# Antibody mutations against an Mrr domain protein

A tyrosine on one of the target's strands marks this site, with loops from both antibody chains gathered around it. The target is a bacterial restriction endonuclease type IV Mrr domain-containing protein, and the binder is an Fv.

Target sequence: MSQYRKGYLFEKKTHSGVNEIISKFPELKSYGIESRGSKGAADIVFGIYNKKNKRRTWLGIQCKRGYVSMPEKKREVSAAMKNYGMVMFYCTPSKEKKTILEFYPDLEGWIKDWVKSLS

Starting design: VH: QVQLVQSGAEVKKPGSSVKVSCKASGYTFTDYTISWVRQAPGQGLEYLGIILIKPGVTNYNEKFKGRVTITADKSTSTAYMELSSLRSEDTAVYYCARDLFGDEGPFFSLDVWGQGTMVTVSS VL: DVVMTQSPLSLPVTLGQPASISCRSSQSLDKYLDFILLYWFQQRPGQSPRRLIYEVSNRASGVPDRFSGSGSGTDFTLKISRVEAEDVGVYYCMQGEHLPPTFGQGTKLEIK

Computed backbone of the complex, before any changes:
Amino acid sequence: MSQYRKGYLFEKKTHSGVNEIISKFPELKSYGIESRGSKGAADIVFGIYNKKNKRRTWLGIQCKRGYVSMPEKKREVSAAMKNYGMVMFYCTPSKEKKTILEFYPDLEGWIKDWVKSLS
Amino acid sequence: QVQLVQSGAEVKKPGSSVKVSCKASGYTFTDYTISWVRQAPGQGLEYLGIILIKPGVTNYNEKFKGRVTITADKSTSTAYMELSSLRSEDTAVYYCARDLFGDEGPFFSLDVWGQGTMVTVSS
Amino acid sequence: DVVMTQSPLSLPVTLGQPASISCRSSQSLDKYLDFILLYWFQQRPGQSPRRLIYEVSNRASGVPDRFSGSGSGTDFTLKISRVEAEDVGVYYCMQGEHLPPTFGQGTKLEIK
Repeated sequence: MSQYRKGYLFEKKTHSGVNEIISKFPELKSYGIESRGSKGAADIVFGIYNKKNKRRTWLGIQCKRGYVSMPEKKREVSAAMKNYGMVMFYCTPSKEKKTILEFYPDLEGWIKDWVKSLS
Repeated sequence: QVQLVQSGAEVKKPGSSVKVSCKASGYTFTDYTISWVRQAPGQGLEYLGIILIKPGVTNYNEKFKGRVTITADKSTSTAYMELSSLRSEDTAVYYCARDLFGDEGPFFSLDVWGQGTMVTVSS
Repeated sequence: DVVMTQSPLSLPVTLGQPASISCRSSQSLDKYLDFILLYWFQQRPGQSPRRLIYEVSNRASGVPDRFSGSGSGTDFTLKISRVEAEDVGVYYCMQGEHLPPTFGQGTKLEIK
């Protein structure tokens, strides 16, 4: 299986994994768009909408199949905020079990706080 | 009032490129998306692609095989669609439309449309 | 790509009578639990498309209540309870769940 094909499948897995996390919040609607042909923003961008209070935001997801250092993850997340004003999450396979996705920062925790916050 | 105003009609030769503009007014441009849809004479609607303005992320219909490029200029609240390597089959009216996910139908609602730009490709 | 198939393609209707337009998707529209990204647009002669229905059954602002939408899975319907002269035009369904978004081929509604 080519590296291109492996990367494509990981983006699909990430897309599904983010949807699964968002589904834990029944007041939210979401729609994810996988980037095709654009660079520099994110591999996937999710719009999320809170049906209860009508708040909405964009989340960026950067996908990486291999090991990435924590300093690099921090740089990428910070750059997304500076360059696009967008909250960004870095998604990688877990070191302990490659079938499990890890997010930096903690995606589910961030969504939980965002749902509770006032606009 | 919310408005999308497109550039004027164009006549092009095969093999050239066209760039259509879509100027938005009456709303916060960066909070929305701009999609592009075309309609050949006497035919139905065909989706070209979308730009999420704030993150700059695009998604294109694969049918166009890299011939379409969608961009936006946040400072002028203007989106652009460029179609290269034009063919006679690209003769169509090109529309821009916006979406504010989370208002009336939160995703791909295409709630406001531009007036359309006729692009004619002939030798 | 998801194929959207409309029926009929031509719909002559007597003023004041009901009209019904069918839209079938080649894949089920069930990606999301709480909503279905299925839309209806109206294009009057010489005009840009206008949104009629979003998320299967919700009327867009300014759309008369004689328009209604229904359906699930692969089968969706737009109904006009009493056709008026201003309803002449082409009607398109569109799905947004599977990229790229795709339109039906259109149903031309005409007054008999």

The structures are models, and every outcome is a prediction drawn from them rather than a measurement. Numbering runs sequentially along each chain. Antibody residues are labelled VH or VL, and unlabelled ones belong to the target. Each round mutates the incumbent, the best design so far, and is compared with it.

Round 1. VH proline 55 to tyrosine in CDR-H2 comes with VH glycine 102 to leucine in CDR-H3, and predicted affinity falls. Both original residues only graze the target. The tyrosine lies against Trp58, Tyr84 and Met86, and the leucine reaches Trp58, but the antibody shifts and VH Thr58 loses its backbone hydrogen bond to Ser38. The combined bulk may be hard to accommodate.

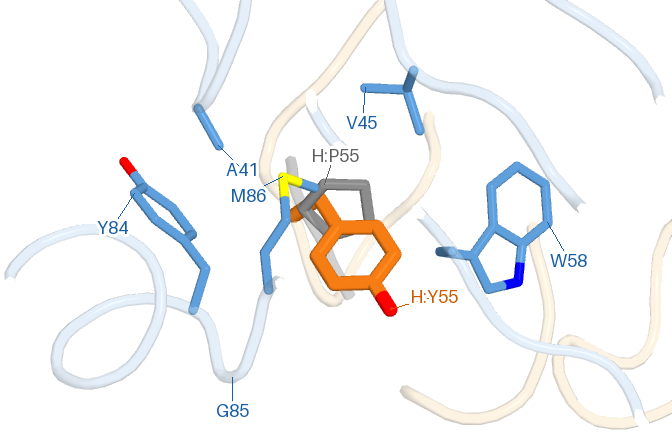
VH proline 55 (gray) to tyrosine (orange), with target residues including Trp58, Tyr84 and Met86 in blue. In every panel, a dashed line is a polar contact in that particular model; the text goes by what most predictions agree on, which may be fewer bonds.

Round 2. VH leucine 100 to threonine, in CDR-H3, leaves predicted affinity about the same. The leucine rests on Arg56, which the shorter threonine scarcely reaches, so that contact seems to contribute little. The incumbent stays.

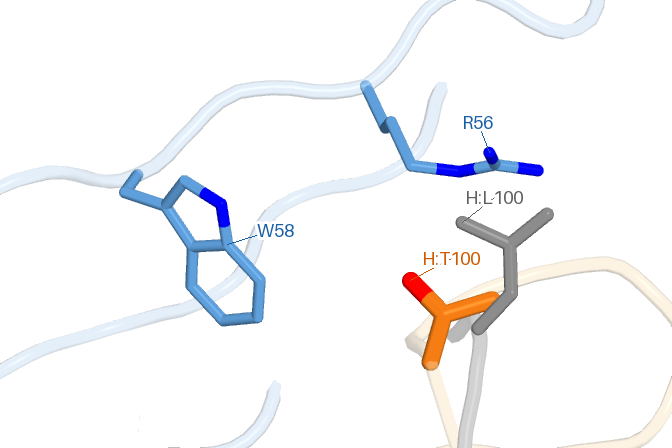
VH leucine 100 to threonine, beside target Arg56 and Trp58.

Round 3. With VH aspartate 31 to isoleucine in CDR-H1 and VH asparagine 59 to threonine in CDR-H2, predicted affinity decreases. The isoleucine brushes Trp58, where aspartate has no steady contact. The threonine keeps asparagine's hydrogen bond to the Glu34 backbone but leaves Ile33, and neighbouring VH Thr58 loses its backbone pairing with Arg36. Either mutation could be responsible.

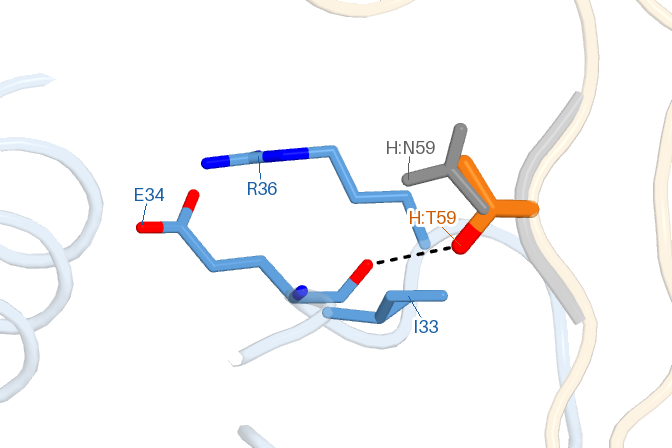
VH asparagine 59 to threonine, with target Ile33, Glu34 and Arg36.

Round 4. VH proline 55 to histidine is paired with VH glycine 102 to serine, and predicted affinity falls. Histidine meets Trp58 and Met86 more fully than proline does, serine only skims Arg56, and VH Leu100 comes away from that arginine. Proline's rigidity or glycine's backbone freedom may matter more than the added contact.

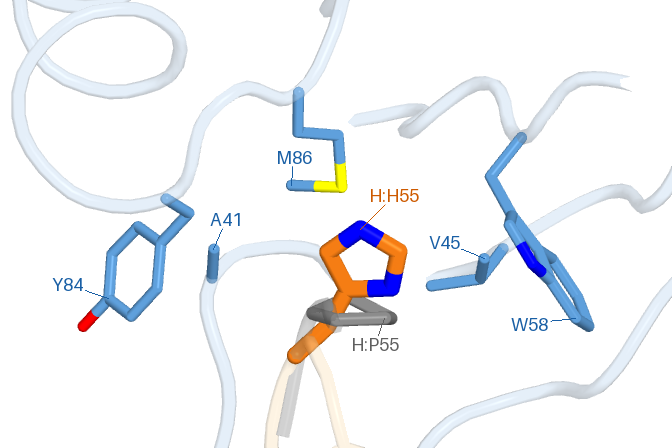
VH proline 55 to histidine, near target Val45, Trp58 and Met86.

Round 5. On mutating VH phenylalanine 101 to glutamine in CDR-H3, predicted affinity decreases. The phenylalanine nestles among Gly47, Ile48, Tyr49, Arg56 and Trp58, with its backbone hydrogen-bonded to Arg56. Glutamine retains only glancing contact with Arg56 and Trp58. A flexible amide is probably a poor substitute for a flat ring across these strands.

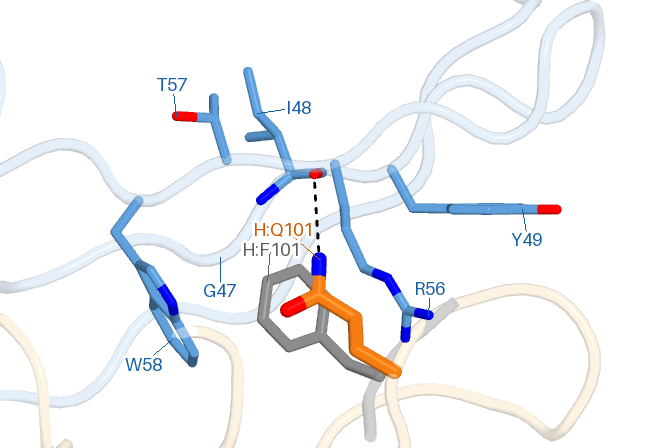
VH phenylalanine 101 to glutamine, with target Gly47, Tyr49, Arg56 and Trp58.

Round 6. VL glutamate 97 to glycine, in CDR-L3, makes little difference to predicted affinity. Either residue just brushes Tyr31, suggesting that the acidic side chain does little here. The glutamate is retained.

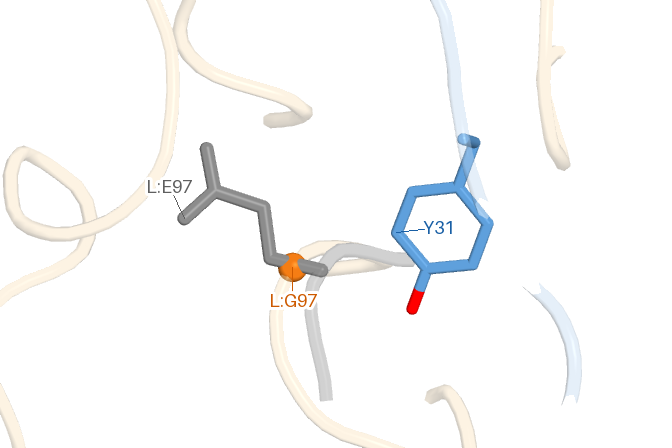
VL glutamate 97 to glycine, beside target Tyr31.

Round 7. After VH leucine 52 to isoleucine in CDR-H2, predicted affinity holds roughly level. Both isomers sit against Ile33, Val45 and Trp58, a hydrophobic patch that apparently accepts either branching pattern. The starting design remains the incumbent.

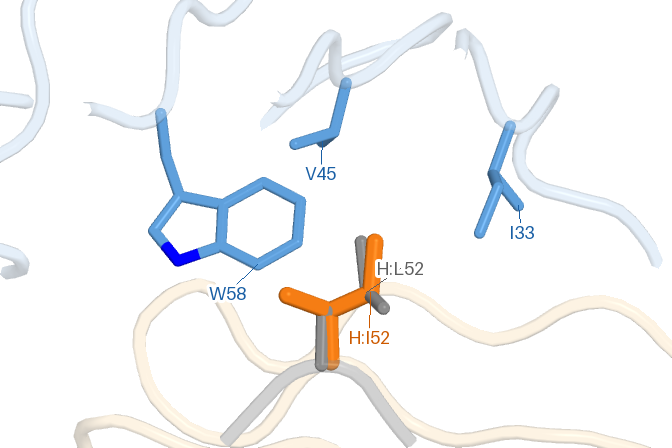
VH leucine 52 to isoleucine, with target Ile33, Val45 and Trp58.

Round 8. The mutation is VH proline 106 to phenylalanine in CDR-H3, and predicted affinity rises. Where proline hardly reaches Lys29, phenylalanine spreads over Lys29, Ser30, Tyr31, Gly47 and Tyr49. Burying this partly aromatic surface likely outweighs the accompanying loss of contact between VH Leu100 and Arg56. This design becomes the incumbent.

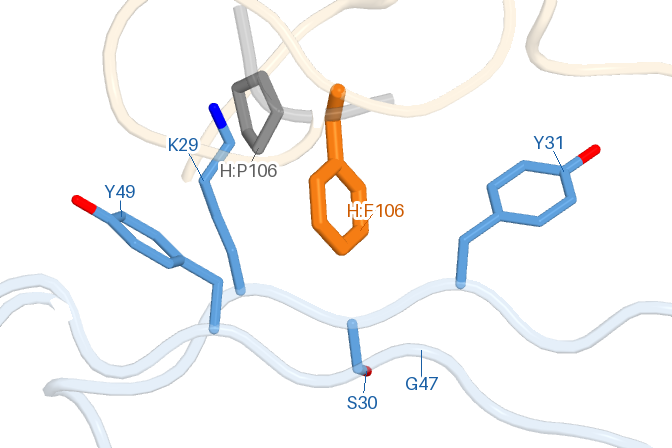
VH proline 106 to phenylalanine, among target Lys29, Ser30, Tyr31, Gly47 and Tyr49.

Round 9. VH lysine 54 to proline and VH threonine 58 to arginine, both in CDR-H2, leave predicted affinity essentially unchanged. Proline keeps lysine's contact with Trp58 but not Gly85. Arginine leans on Ser38 and preserves the backbone hydrogen bond there, while giving up threonine's side-chain bond to Ser38 and its bonds to Arg36. The effects could be small or could cancel, and neither mutation is kept.

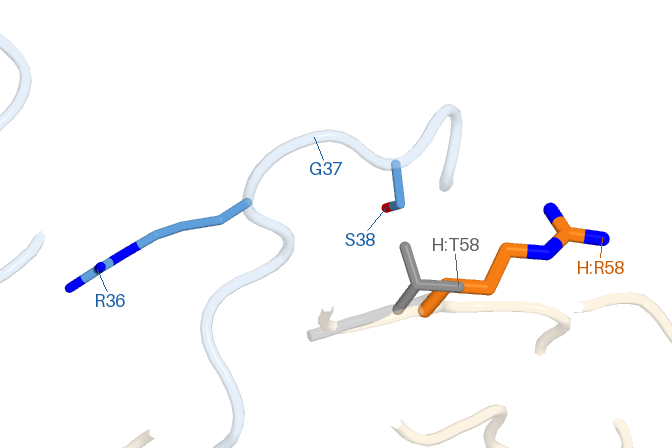
VH threonine 58 to arginine, alongside target Arg36, Gly37 and Ser38.

Round 10. In CDR-L1, VL leucine 33 to serine accompanies VL leucine 37 to alanine, and predicted affinity increases. VL position 33 has no steady contact before or after, and the alanine gives up leucine's contact with Tyr31, so local contacts do not explain the gain. Elsewhere, VH Phe107 settles onto Gly47 and VL Tyr32 onto Asn19, perhaps because smaller side chains let the loops adjust. Both mutations pass into the new incumbent.

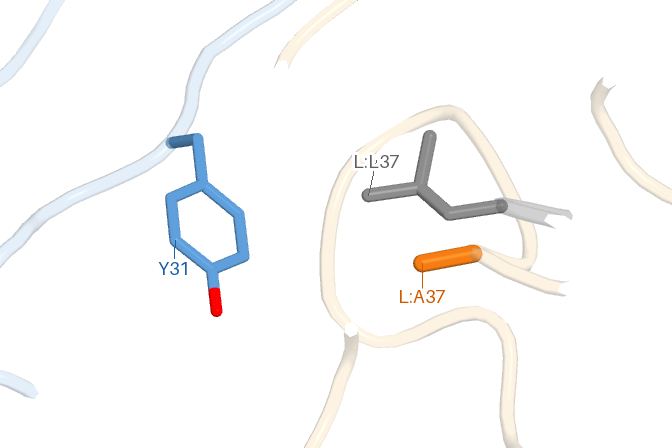
VL leucine 37 to alanine, beside target Tyr31.

Round 11. With VH proline 55 to glutamate, predicted affinity falls sharply. Both residues contact Trp58, but VH Lys54 now leaves that ring and VH Thr58 loses its backbone bond to Ser38. As with tyrosine and histidine here, removing proline may loosen the loop, and a charge beside this largely nonpolar patch could add to the cost.

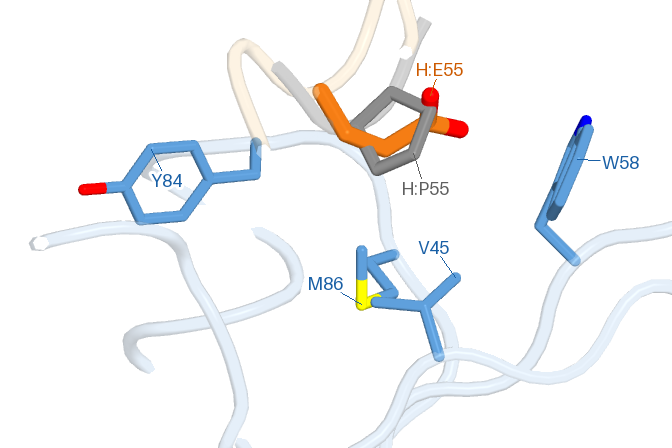
VH proline 55 to glutamate, with target Val45, Trp58, Tyr84 and Met86.

Round 12. VH phenylalanine 108 to asparagine, in CDR-H3, brings a large decrease in predicted affinity. Ring packing against Tyr31 gives way to a hydrogen bond, and VH Thr58 loses its backbone pairing with Arg36. A polar bond, which must compete with water, apparently cannot replace the nonpolar contact.

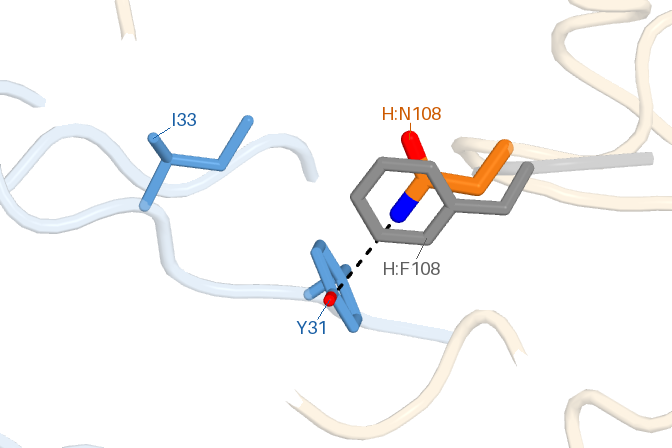
VH phenylalanine 108 to asparagine, near target Tyr31 and Ile33.

Round 13. Following VH isoleucine 50 to leucine in CDR-H2, predicted affinity decreases. Isoleucine sits against Ile33, whereas leucine only grazes it. Contacts from VH Thr58 to Arg36, VH Phe107 to Gly47 and VL Tyr32 to Asn19 also lapse. Branching seems to matter more here than at VH position 52.

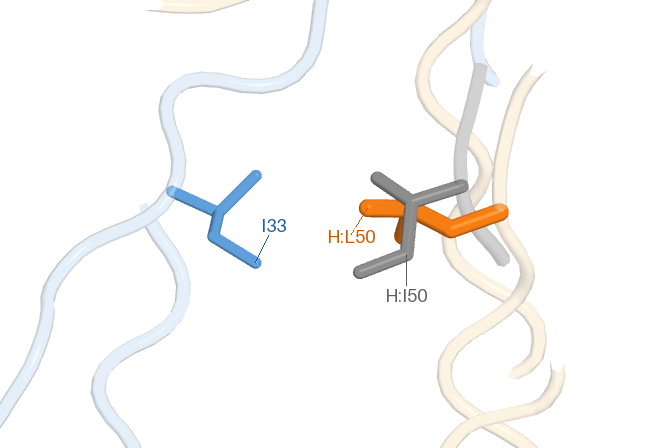
VH isoleucine 50 to leucine, beside target Ile33.

Round 14. VH lysine 54 to glycine makes predicted affinity rise. Lysine's contact with Trp58 disappears, and glycine merely brushes Tyr84. The gains lie elsewhere: VH Tyr32 hydrogen-bonds to Arg56, VL Tyr32 meets Ser30, and VL Ser33 bonds to the Leu28 backbone. Proline in round 9 also removes the charge, with no gain for that pair, so glycine's flexibility may be what helps. The mutation joins the incumbent.

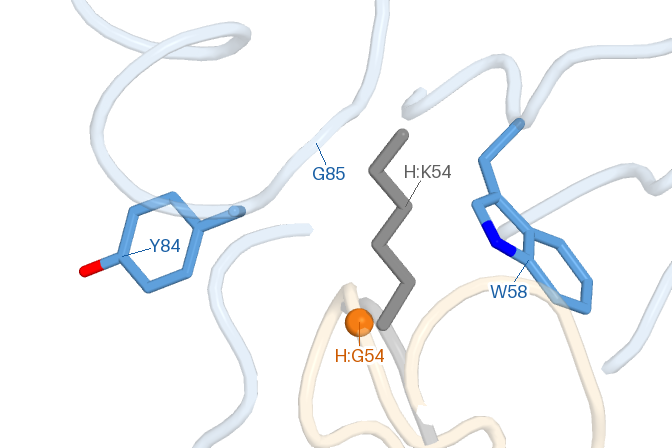
VH lysine 54 to glycine, with target Trp58, Tyr84 and Gly85.

Round 15. For VH phenylalanine 108 to tyrosine, predicted affinity falls steeply. The ring still rests on Tyr31, but VH Tyr32 loses Arg56, VH Phe101 loses Trp58 and VH Phe106 loses Tyr49. Taken with the asparagine result, this suggests a snug position that tolerates polar groups poorly, where even a hydroxyl disturbs the surrounding fit.

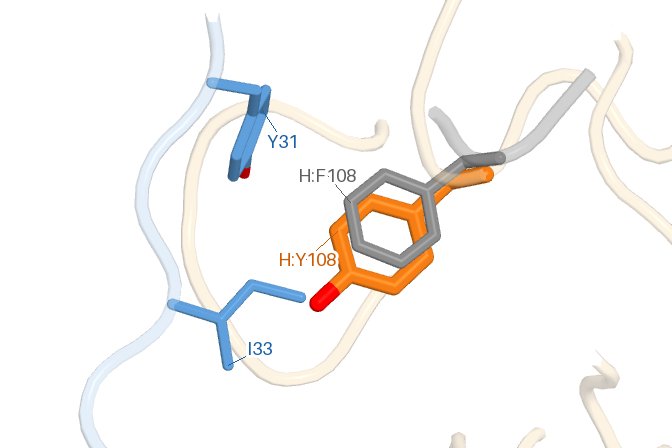
VH phenylalanine 108 to tyrosine, near target Tyr31 and Ile33.

Round 16. VH valine 57 to glutamate in CDR-H2 is combined with VL tyrosine 32 to histidine in CDR-L1, and predicted affinity decreases. Glutamate keeps valine's contacts with Ser35 and Val45 and adds hydrogen bonds to Ser35 and the Ala41 backbone. Histidine stays on Tyr31 but loses tyrosine's Ser30 contact and Asn19 hydrogen bond. VH Leu52 also leaves Ile33, and VH Pro55 leaves Val45. The losses may outweigh the new bonds, though neither mutation can be singled out.

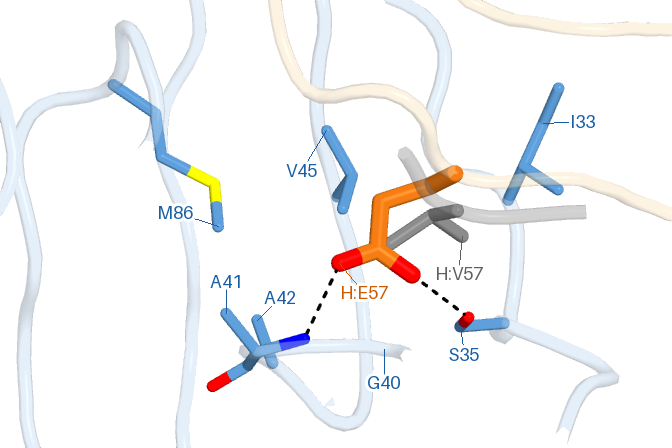
VH valine 57 to glutamate, with target Ser35, Ala41 and Val45.

The best design overall comes from round 14, with predicted affinity far above the start and a confidently modelled interface. It carries VH lysine 54 to glycine, VH proline 106 to phenylalanine, VL leucine 33 to serine and VL leucine 37 to alanine.

Final design: VH: QVQLVQSGAEVKKPGSSVKVSCKASGYTFTDYTISWVRQAPGQGLEYLGIILIGPGVTNYNEKFKGRVTITADKSTSTAYMELSSLRSEDTAVYYCARDLFGDEGFFFSLDVWGQGTMVTVSS VL: DVVMTQSPLSLPVTLGQPASISCRSSQSLDKYSDFIALYWFQQRPGQSPRRLIYEVSNRASGVPDRFSGSGSGTDFTLKISRVEAEDVGVYYCMQGEHLPPTFGQGTKLEIK

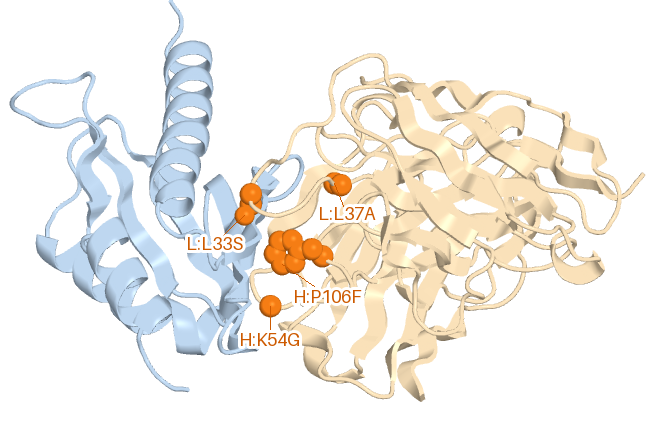
The final complex, with the target pale blue, the antibody pale orange and side chains that differ from the start as orange spheres.

The predictions favor a binder that covers the target's strands with CDR-H3 phenylalanines: VH Phe101 against Arg56 and Trp58, VH Phe106 across Lys29, Tyr31 and Tyr49, and VH Phe108 on Tyr31. VH Phe107 shares this surface, though it is never mutated. In CDR-H2, they favor VH Ile50, leucine or isoleucine at VH position 52, and VH Gly54 followed by VH Pro55. Small residues at VL positions 33 and 37 are favored as a pair. Modelled salt bridges, also untested, link VH Asp103 to Lys54, VL Asp34 to Lys51 and VL Glu55 to Lys29.

The predictions argue against polar replacements for VH Phe101 or VH Phe108, even one as close as tyrosine at the latter, and against bulk or charge in place of VH Pro55. On this surface, a new hydrogen bond is not expected to help when it costs well-fitted nonpolar packing.